# Fitting an antibody to an acidic and aromatic surface

A surface that mixes carboxylates with aromatic rings poses a double problem: a binder must cover the nonpolar patches without stripping water from charges that it leaves unpaired. The site on this Streptomyces DUF6292 family protein was of that kind, with acidic and hydrophobic residues sharing a set of strands bordered by loops and a helix.

Target sequence: MTELPHDAYMSLVRDELESVGVAPRQWWTEAGDVLEAVLEFARDSVSGDAWPQGVYLGWDQDRGWALYEPGGGGLADESPLGRTVGGYAHPREVALICAHQLRHGTEPEPGPVGALPPWDGGDAVFEAVTSWAAQL

Starting antibody Fv: VH: QVQLQESGPGLVKPSETLSLTCSISGVSIFFNRLSWIRQSPGKGLEWIGYIMVFGRTSYNPSLKSRLTISVDTSKNQFSLKITSVTAADTAVYYCASRPMRSSYESDYWGQGTPVTVSS VL: EIVLTQSPATLSVSPGGRASLSCRASQSVFDFLSWYQQKPGQAPRLVIYGASNRATDISPRFSGSRSGTDFNLTISRMQSGDFAVYFCQQYLRYPYTFGQGTKLEIK

Computed backbone of the complex, before any changes:
Amino acid sequence: MTELPHDAYMSLVRDELESVGVAPRQWWTEAGDVLEAVLEFARDSVSGDAWPQGVYLGWDQDRGWALYEPGGGGLADESPLGRTVGGYAHPREVALICAHQLRHGTEPEPGPVGALPPWDGGDAVFEAVTSWAAQL
Amino acid sequence: QVQLQESGPGLVKPSETLSLTCSISGVSIFFNRLSWIRQSPGKGLEWIGYIMVFGRTSYNPSLKSRLTISVDTSKNQFSLKITSVTAADTAVYYCASRPMRSSYESDYWGQGTPVTVSS
Amino acid sequence: EIVLTQSPATLSVSPGGRASLSCRASQSVFDFLSWYQQKPGQAPRLVIYGASNRATDISPRFSGSRSGTDFNLTISRMQSGDFAVYFCQQYLRYPYTFGQGTKLEIK
Repeated sequence: MTELPHDAYMSLVRDELESVGVAPRQWWTEAGDVLEAVLEFARDSVSGDAWPQGVYLGWDQDRGWALYEPGGGGLADESPLGRTVGGYAHPREVALICAHQLRHGTEPEPGPVGALPPWDGGDAVFEAVTSWAAQL
Repeated sequence: QVQLQESGPGLVKPSETLSLTCSISGVSIFFNRLSWIRQSPGKGLEWIGYIMVFGRTSYNPSLKSRLTISVDTSKNQFSLKITSVTAADTAVYYCASRPMRSSYESDYWGQGTPVTVSS
Repeated sequence: EIVLTQSPATLSVSPGGRASLSCRASQSVFDFLSWYQQKPGQAPRLVIYGASNRATDISPRFSGSRSGTDFNLTISRMQSGDFAVYFCQQYLRYPYTFGQGTKLEIK
């Protein structure tokens, strides 16, 4: 199967989520109108008080990172991932903020994530994603 | 066992609204693209659109202005509405569920329901 | 919109024979192409996904291949249940599109 331009980035995020103790149970990448991904967590990684219907980490090339709670019969409710997490943010930053929000909900906001290991792949991912979209 | 089944009127008058419902069992409504496809006499298959419970819809641009796809997770159902129908909307309508890319070895289709647009 | 052009429109094959059906995409769809089989009065059935992978419970007599934007479905040792209409479908970019079909009939 052809590798999608965001597959490697999503794999890095999945690996960082595992390293911070909230490994996804399943995850997918897709093409379509936009490139997208979804990561599903085990129920014991997610606070039932904060997320009574569960929660999924989602990404698409236009909206970037967000959390999605299944609604009561309709589309899932979207919550932002942190305040300033970019759509091509450092994978460990995404994972740390996500792990905090899985435990606590959107309030209180996570504190600063601190020093991050070197990673500068965001521009390369953005370029790969935008080059893919231009071909379509 | 996975089952999808279309239901709705088989005859619709021109200018009225075509409305169909697909009932789903045996597969998660949350992790699949829930699609409508139609097949008209003498024409091939035409993809109408999809909905995903956790956020995305996409509609065929040729139908977009007349088209609504909705989901009701409490009933394990999703629906199709096409307004202002004409004879060109006469077709067999299928609902389908397509797993996400990593589980794509199968997809599931309803039996199809014929809809005729006629006076 | 990505146009899929199938050829031939009709293919006659003797039982036990070999069929080769063609689908050409108007632009690259990579491997995001499926083949469906449809018999009268039935919904399409997935045969091949990802250009070359057999769907669940599909006989190894079915094989798919890709060369650039050209895709082929090959059916060896044709059986009575294989005579049907076959459609290719791309699932790379919305709107998803289908080819117009190839009718595979008994010679």

Nothing was measured in a laboratory: the structures were predicted, and each effect was judged by how the model rated the interface. Binder residues carry the prefix H: (heavy chain) or L: (light chain), and target residues have none. Numbering runs sequentially along each chain and follows no antibody scheme.

## Light-chain loops and the target's termini

In the first step, L:Tyr94Thr gave a better predicted binder than the starting design and became the current lead. The tyrosine in CDR-L3 had rested against Gly32 and Asp33, whereas threonine hydrogen-bonded to Asp33. Elsewhere, H:Arg56 traded its salt bridge with Glu36 for one with Asp62. A compact side chain probably suited this target loop better than a ring.

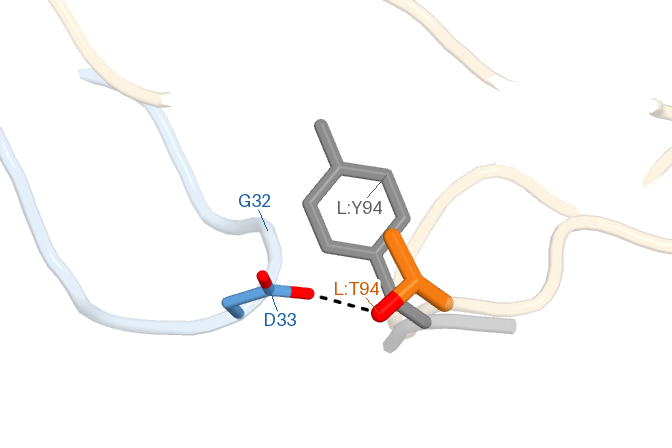
L:Tyr94Thr beside Gly32 and Asp33, with the old side chain gray, the new one orange and target residues blue. Only one of the repeated predictions is pictured each time, with dashes for its possible hydrogen bonds; a bond that most other predictions lack is treated as absent in the text.

L:Phe30Leu/L:Tyr91Phe strengthened the modelled interaction, and both changes were kept. In CDR-L1, leucine retained the contact with Trp132 but gave up Thr2. In CDR-L3, phenylalanine settled against Met1, which tyrosine had only grazed, and L:Phe32 shifted from Thr2 to Met1. Removing the hydroxyl may have made a better nonpolar seat for methionine, although this step could not separate the two changes.

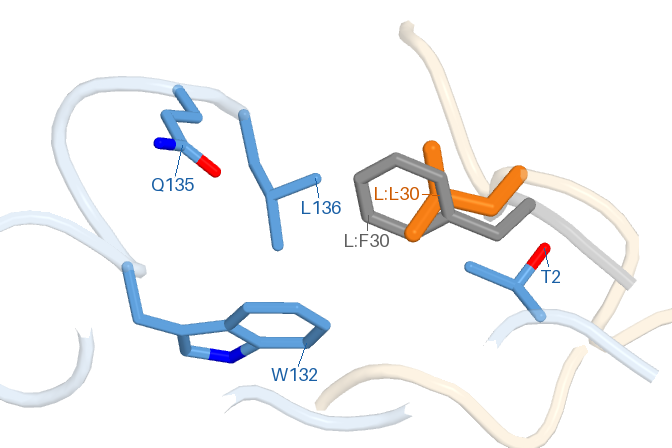
L:Phe30Leu with Thr2, Trp132, Gln135 and Leu136.

L:Asp31Tyr scored far below the current lead and was discarded. The CDR-L1 aspartate had touched Met1 and Thr2, hydrogen-bonding to both the backbone and side chain of the latter. Tyrosine found no lasting partner, and heavy-chain contacts with Met1, Trp28 and Val38 also lapsed. The short carboxylate apparently secured the target's N-terminus in a way that a long phenol could not.

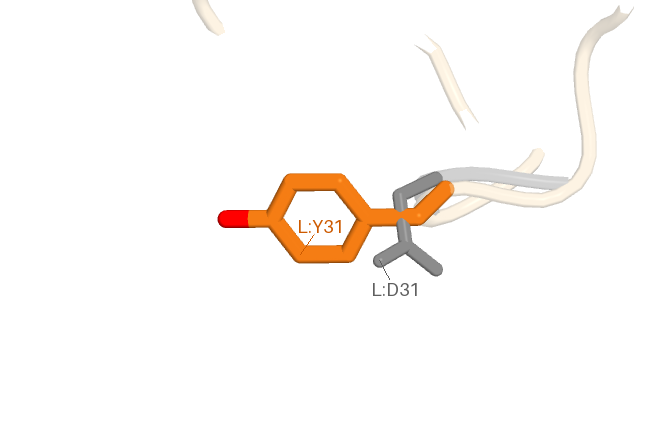
L:Asp31Tyr, with the old binder superimposed on the new pose.

## The CDR3 loops

H:Arg101Gly was computed to be favorable and was carried forward. This CDR-H3 arginine had formed a salt bridge with Asp7, hydrogen-bonded to the Thr2 backbone and leaned on Leu4 and Thr29. Glycine replaced all of this with a backbone hydrogen bond to Glu30, while framework H:Thr73 bonded to the Gly73 backbone, restoring two bonds seen in the starting design. Accommodating the long side chain may have cost more than its contacts returned.

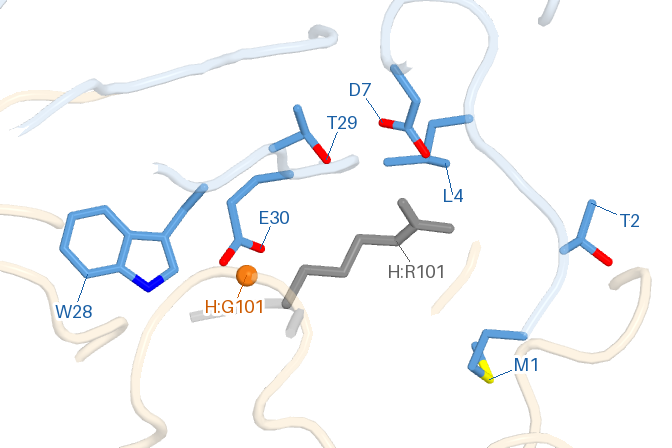
H:Arg101Gly among Thr2, Leu4, Asp7, Thr29 and Glu30.

L:Arg93Trp scored about level with the current lead and was not adopted. Arginine in CDR-L3 had contacted Ala133 and Leu136, and the indole extended this reach to Gly32, Asp33 and Trp132. However, the hydrogen bond to the Ala133 backbone disappeared, as did the links from H:Tyr50 to Asp33 and H:Arg56 to Asp62. The broader packing seemed to be offset by these polar losses.

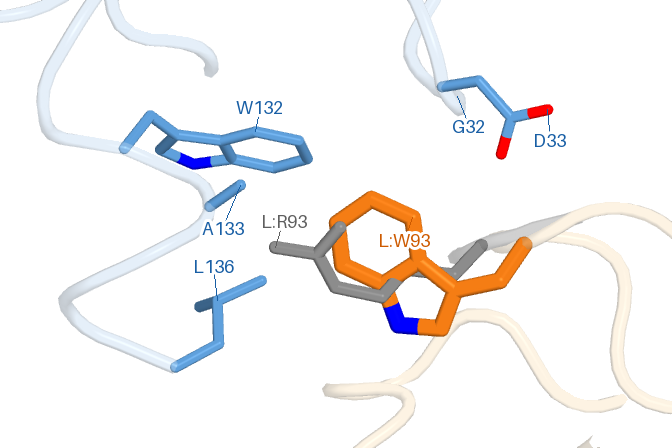
L:Arg93Trp with Gly32, Asp33, Trp132, Ala133 and Leu136.

## The strands and their adjoining loops

H:Phe31Leu/L:Phe32Met brought a large predicted loss, so neither change was kept. The CDR-H1 phenylalanine had covered Trp28, Val38, Glu40 and Tyr56, of which leucine reached only the two aromatics. In CDR-L1, methionine abandoned Met1 and Leu4, and the neighboring L:Leu30 and L:Asp31 lost contacts too. Both rings plausibly supplied broad surfaces that aliphatic chains could not match, but their shares of the loss were unresolved.

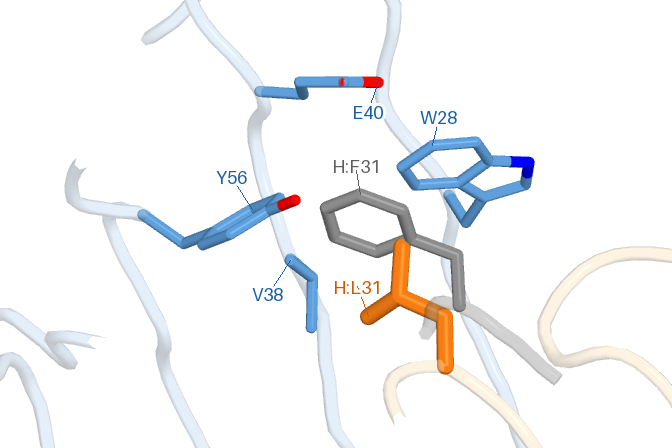
H:Phe31Leu against Trp28, Val38, Glu40 and Tyr56.

At the adjacent position, H:Phe30Glu left the modelled interaction essentially unchanged, and the current lead stood. The ring had lain on Pro70, while glutamate only skimmed Pro70 and Tyr56. Tolerance of so different a side chain suggested that this CDR-H1 contact was peripheral.

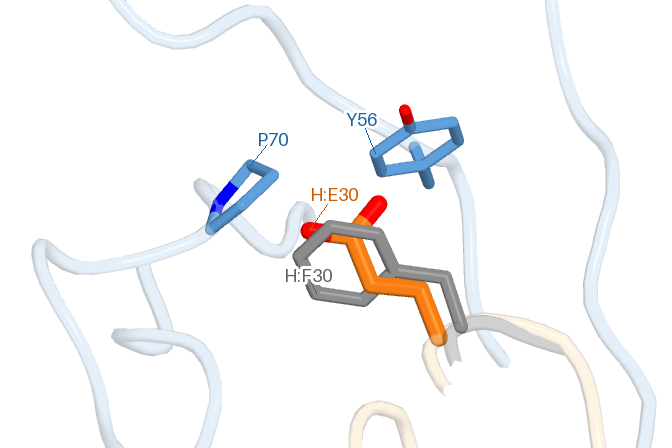
H:Phe30Glu near Tyr56 and Pro70.

H:Arg56Lys gave a poorer predicted binder and was set aside. From CDR-H2, arginine had formed salt bridges with Asp60 and Asp62, made a backbone hydrogen bond to Glu36, and lain against Val34, Glu36 and the like-charged Arg63. Lysine held only Asp60. Positive charge alone thus appeared insufficient, probably because a flat guanidinium can span carboxylates and stack on neighbors more readily than an amine.

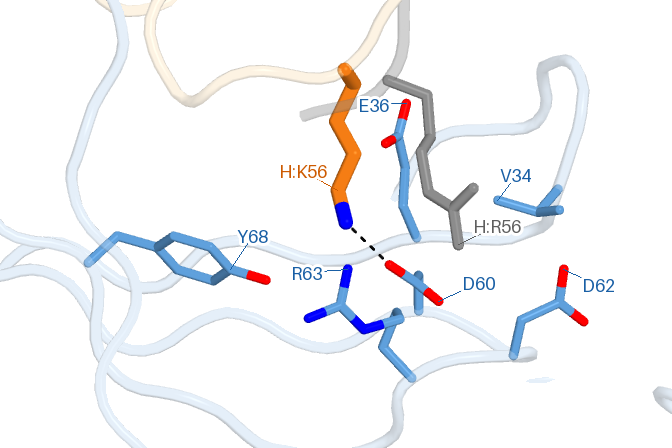
H:Arg56Lys with Val34, Glu36, Asp60, Asp62 and Arg63.

L:Thr94Val scored above the current lead and replaced it. Valine, nearly the same shape as threonine, stayed against Asp33 but lost the hydrogen bond to it and the contact with Gly32. The contacts did not explain the gain. The result did imply that the hydroxyl was dispensable, and that small size was the likelier benefit in the first step.

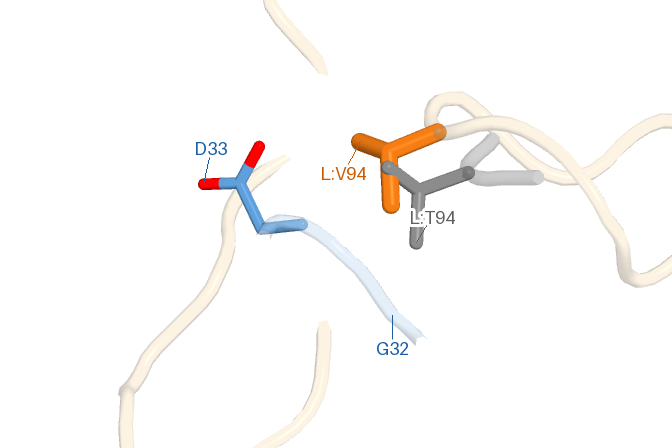
L:Thr94Val beside Gly32 and Asp33.

With H:Arg56Tyr/H:Arg98Ile, the modelled interaction became much weaker, and the pair was rejected. Isoleucine in CDR-H3 lost the salt bridge to Glu30 and found no stable contact. The antibody adopted a different pose, with H:Tyr56 away from Asp60 and Asp62, hydrogen-bonded to Glu30 and lying on the target's Trp28, Val38 and Tyr56. Removing two cations from an acidic face probably undermined the original orientation, though neither change was tested alone.

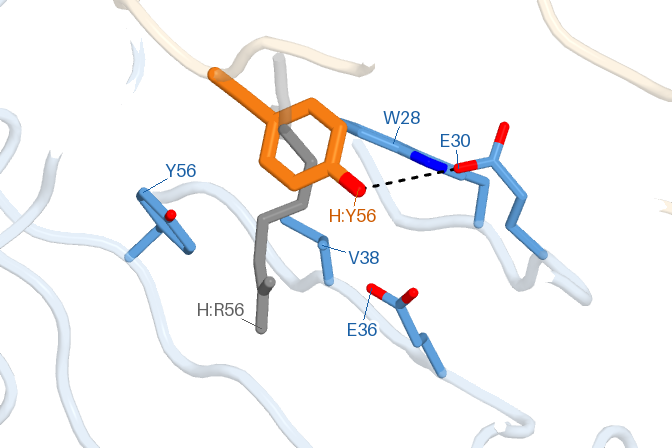
H:Arg56Tyr with target Trp28, Glu30, Glu36, Val38 and Tyr56, the old binder superimposed on the new pose.

H:Ile51Arg was computed to be strongly unfavorable and was dropped. The CDR-H2 isoleucine had nestled against Leu75, whereas arginine merely brushed Gly73. The backbone hydrogen bond between H:Val53 and Ala76 was lost, along with the contacts of H:Phe54 with Val38 and H:Phe31 with Glu40. Even on an acidic target, a cation at this hydrophobic position seemed to unseat the loop.

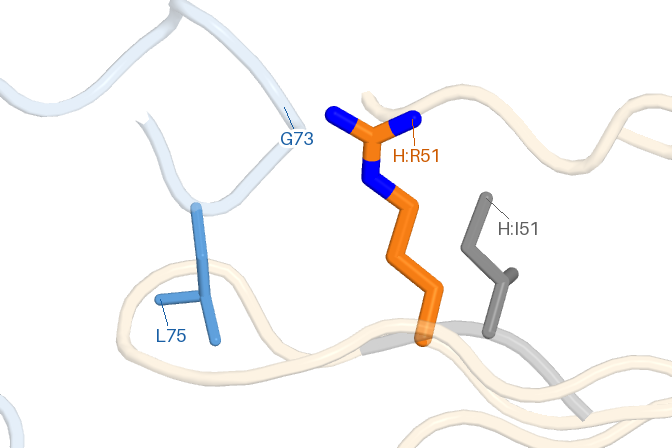
H:Ile51Arg near Gly73 and Leu75.

## The C-terminal helix and the CDR-H2 turn

L:Leu30Glu/L:Leu92Phe produced a far poorer predicted binder and was not retained. Both leucines had touched Trp132 in the target's helix. Phenylalanine preserved that contact and L:Arg93 gained one, but glutamate and L:Phe32 parted from the indole. A carboxylate was plausibly a poor partner for this nonpolar patch, although crowding by the new ring could also have contributed.

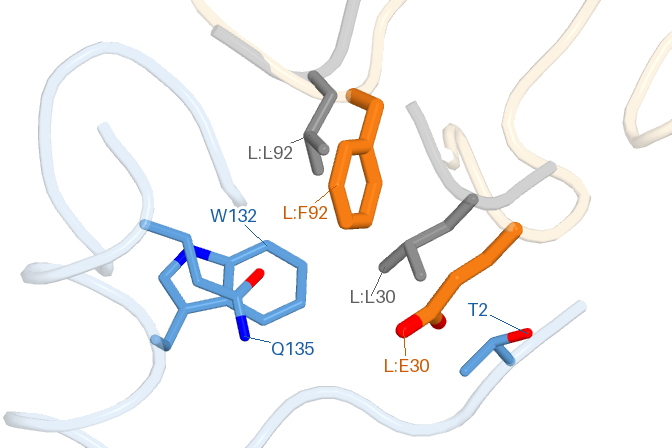
L:Leu30Glu/L:Leu92Phe with Thr2, Trp132 and Gln135.

H:Ser102Gly/L:Leu92Ile was computed to be roughly neutral, leaving the current lead in place. Serine and glycine alike made only glancing contact from CDR-H3. Isoleucine in CDR-L3 kept Trp132 and added Leu136, which suggested that either aliphatic isomer could serve against the helix.

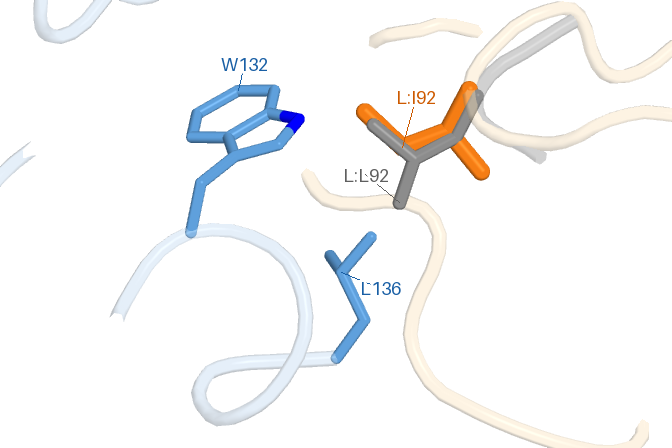
L:Leu92Ile against Trp132 and Leu136.

H:Gly55Val caused a large predicted loss and was discarded. Glycine in CDR-H2 had scarcely reached Glu36, while valine engaged Trp28 and Val38. Its neighbors gained some contacts as well, but H:Ile51 left Leu75, and H:Arg33 and H:Tyr50 lost their hydrogen bonds to the backbones of Ala31 and Asp33. Glycine probably allowed a close approach or a turn conformation that a branched residue could not.

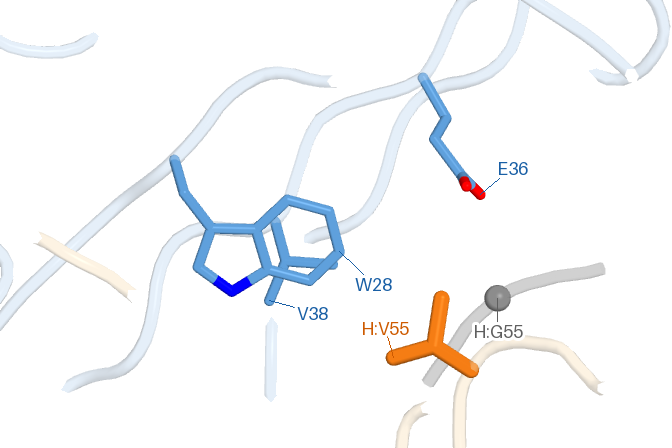
H:Gly55Val with Trp28, Glu36 and Val38.

The reversion L:Leu30Phe scored about the same as the current lead, so leucine stayed. The restored ring touched Gln135 as well as Trp132. Since either hydrophobe served, L:Tyr91Phe was the likelier source of the gain in the second step, although the rest of the binder had changed in between.

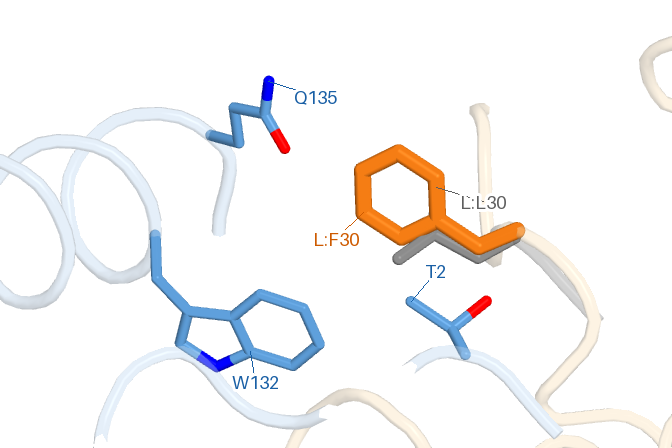
L:Leu30Phe with Thr2, Trp132 and Gln135.

## The interface as a whole

The best design was the one reached with L:Thr94Val. It differed from the start by H:Arg101Gly/L:Phe30Leu/L:Tyr91Phe/L:Tyr94Val and was a far better predicted binder, with a confidently modelled interface.

Final sequence: VH: QVQLQESGPGLVKPSETLSLTCSISGVSIFFNRLSWIRQSPGKGLEWIGYIMVFGRTSYNPSLKSRLTISVDTSKNQFSLKITSVTAADTAVYYCASRPMGSSYESDYWGQGTPVTVSS VL: EIVLTQSPATLSVSPGGRASLSCRASQSVLDFLSWYQQKPGQAPRLVIYGASNRATDISPRFSGSRSGTDFNLTISRMQSGDFAVYFCQQFLRVPYTFGQGTKLEIK

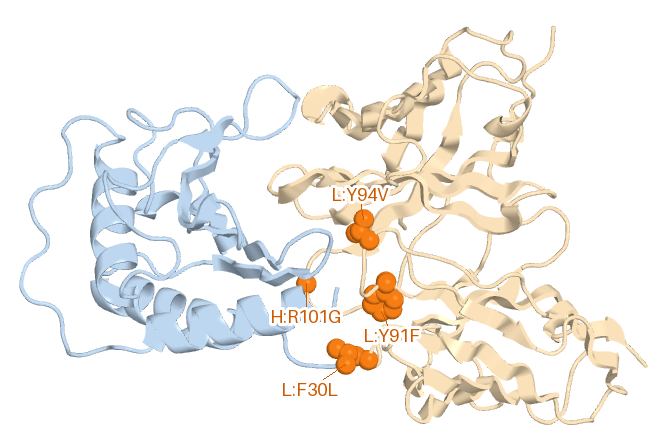
The final complex, with the target pale blue, the binder pale orange and side chains that differ from the start as orange spheres.

Over the strands and nearby loops, the predictions favored H:Arg56 spanning Asp60 and Asp62, hydrophobic H:Ile51 against Leu75, and glycine at H:55. Paired changes gave less direct support for aromatic H:Phe31 on Trp28 and Tyr56, and for cationic H:Arg98 at Glu30. At the N-terminus, the preferred arrangement was hydrogen-bonding L:Asp31, probably aided by the rings of L:Phe32 and L:Phe91. Trp132 was suited by nonpolar partners at L:30 and L:92, and small residues were preferred at H:101 and L:94, while H:30 and L:93 tolerated very different side chains.

The predictions argued against bulk at H:55 or L:31, charge on the hydrophobic patches, and lysine as a substitute for H:Arg56. New local contacts brought no predicted benefit when they came at the expense of the heavy chain's hydrogen bonds to the target backbone.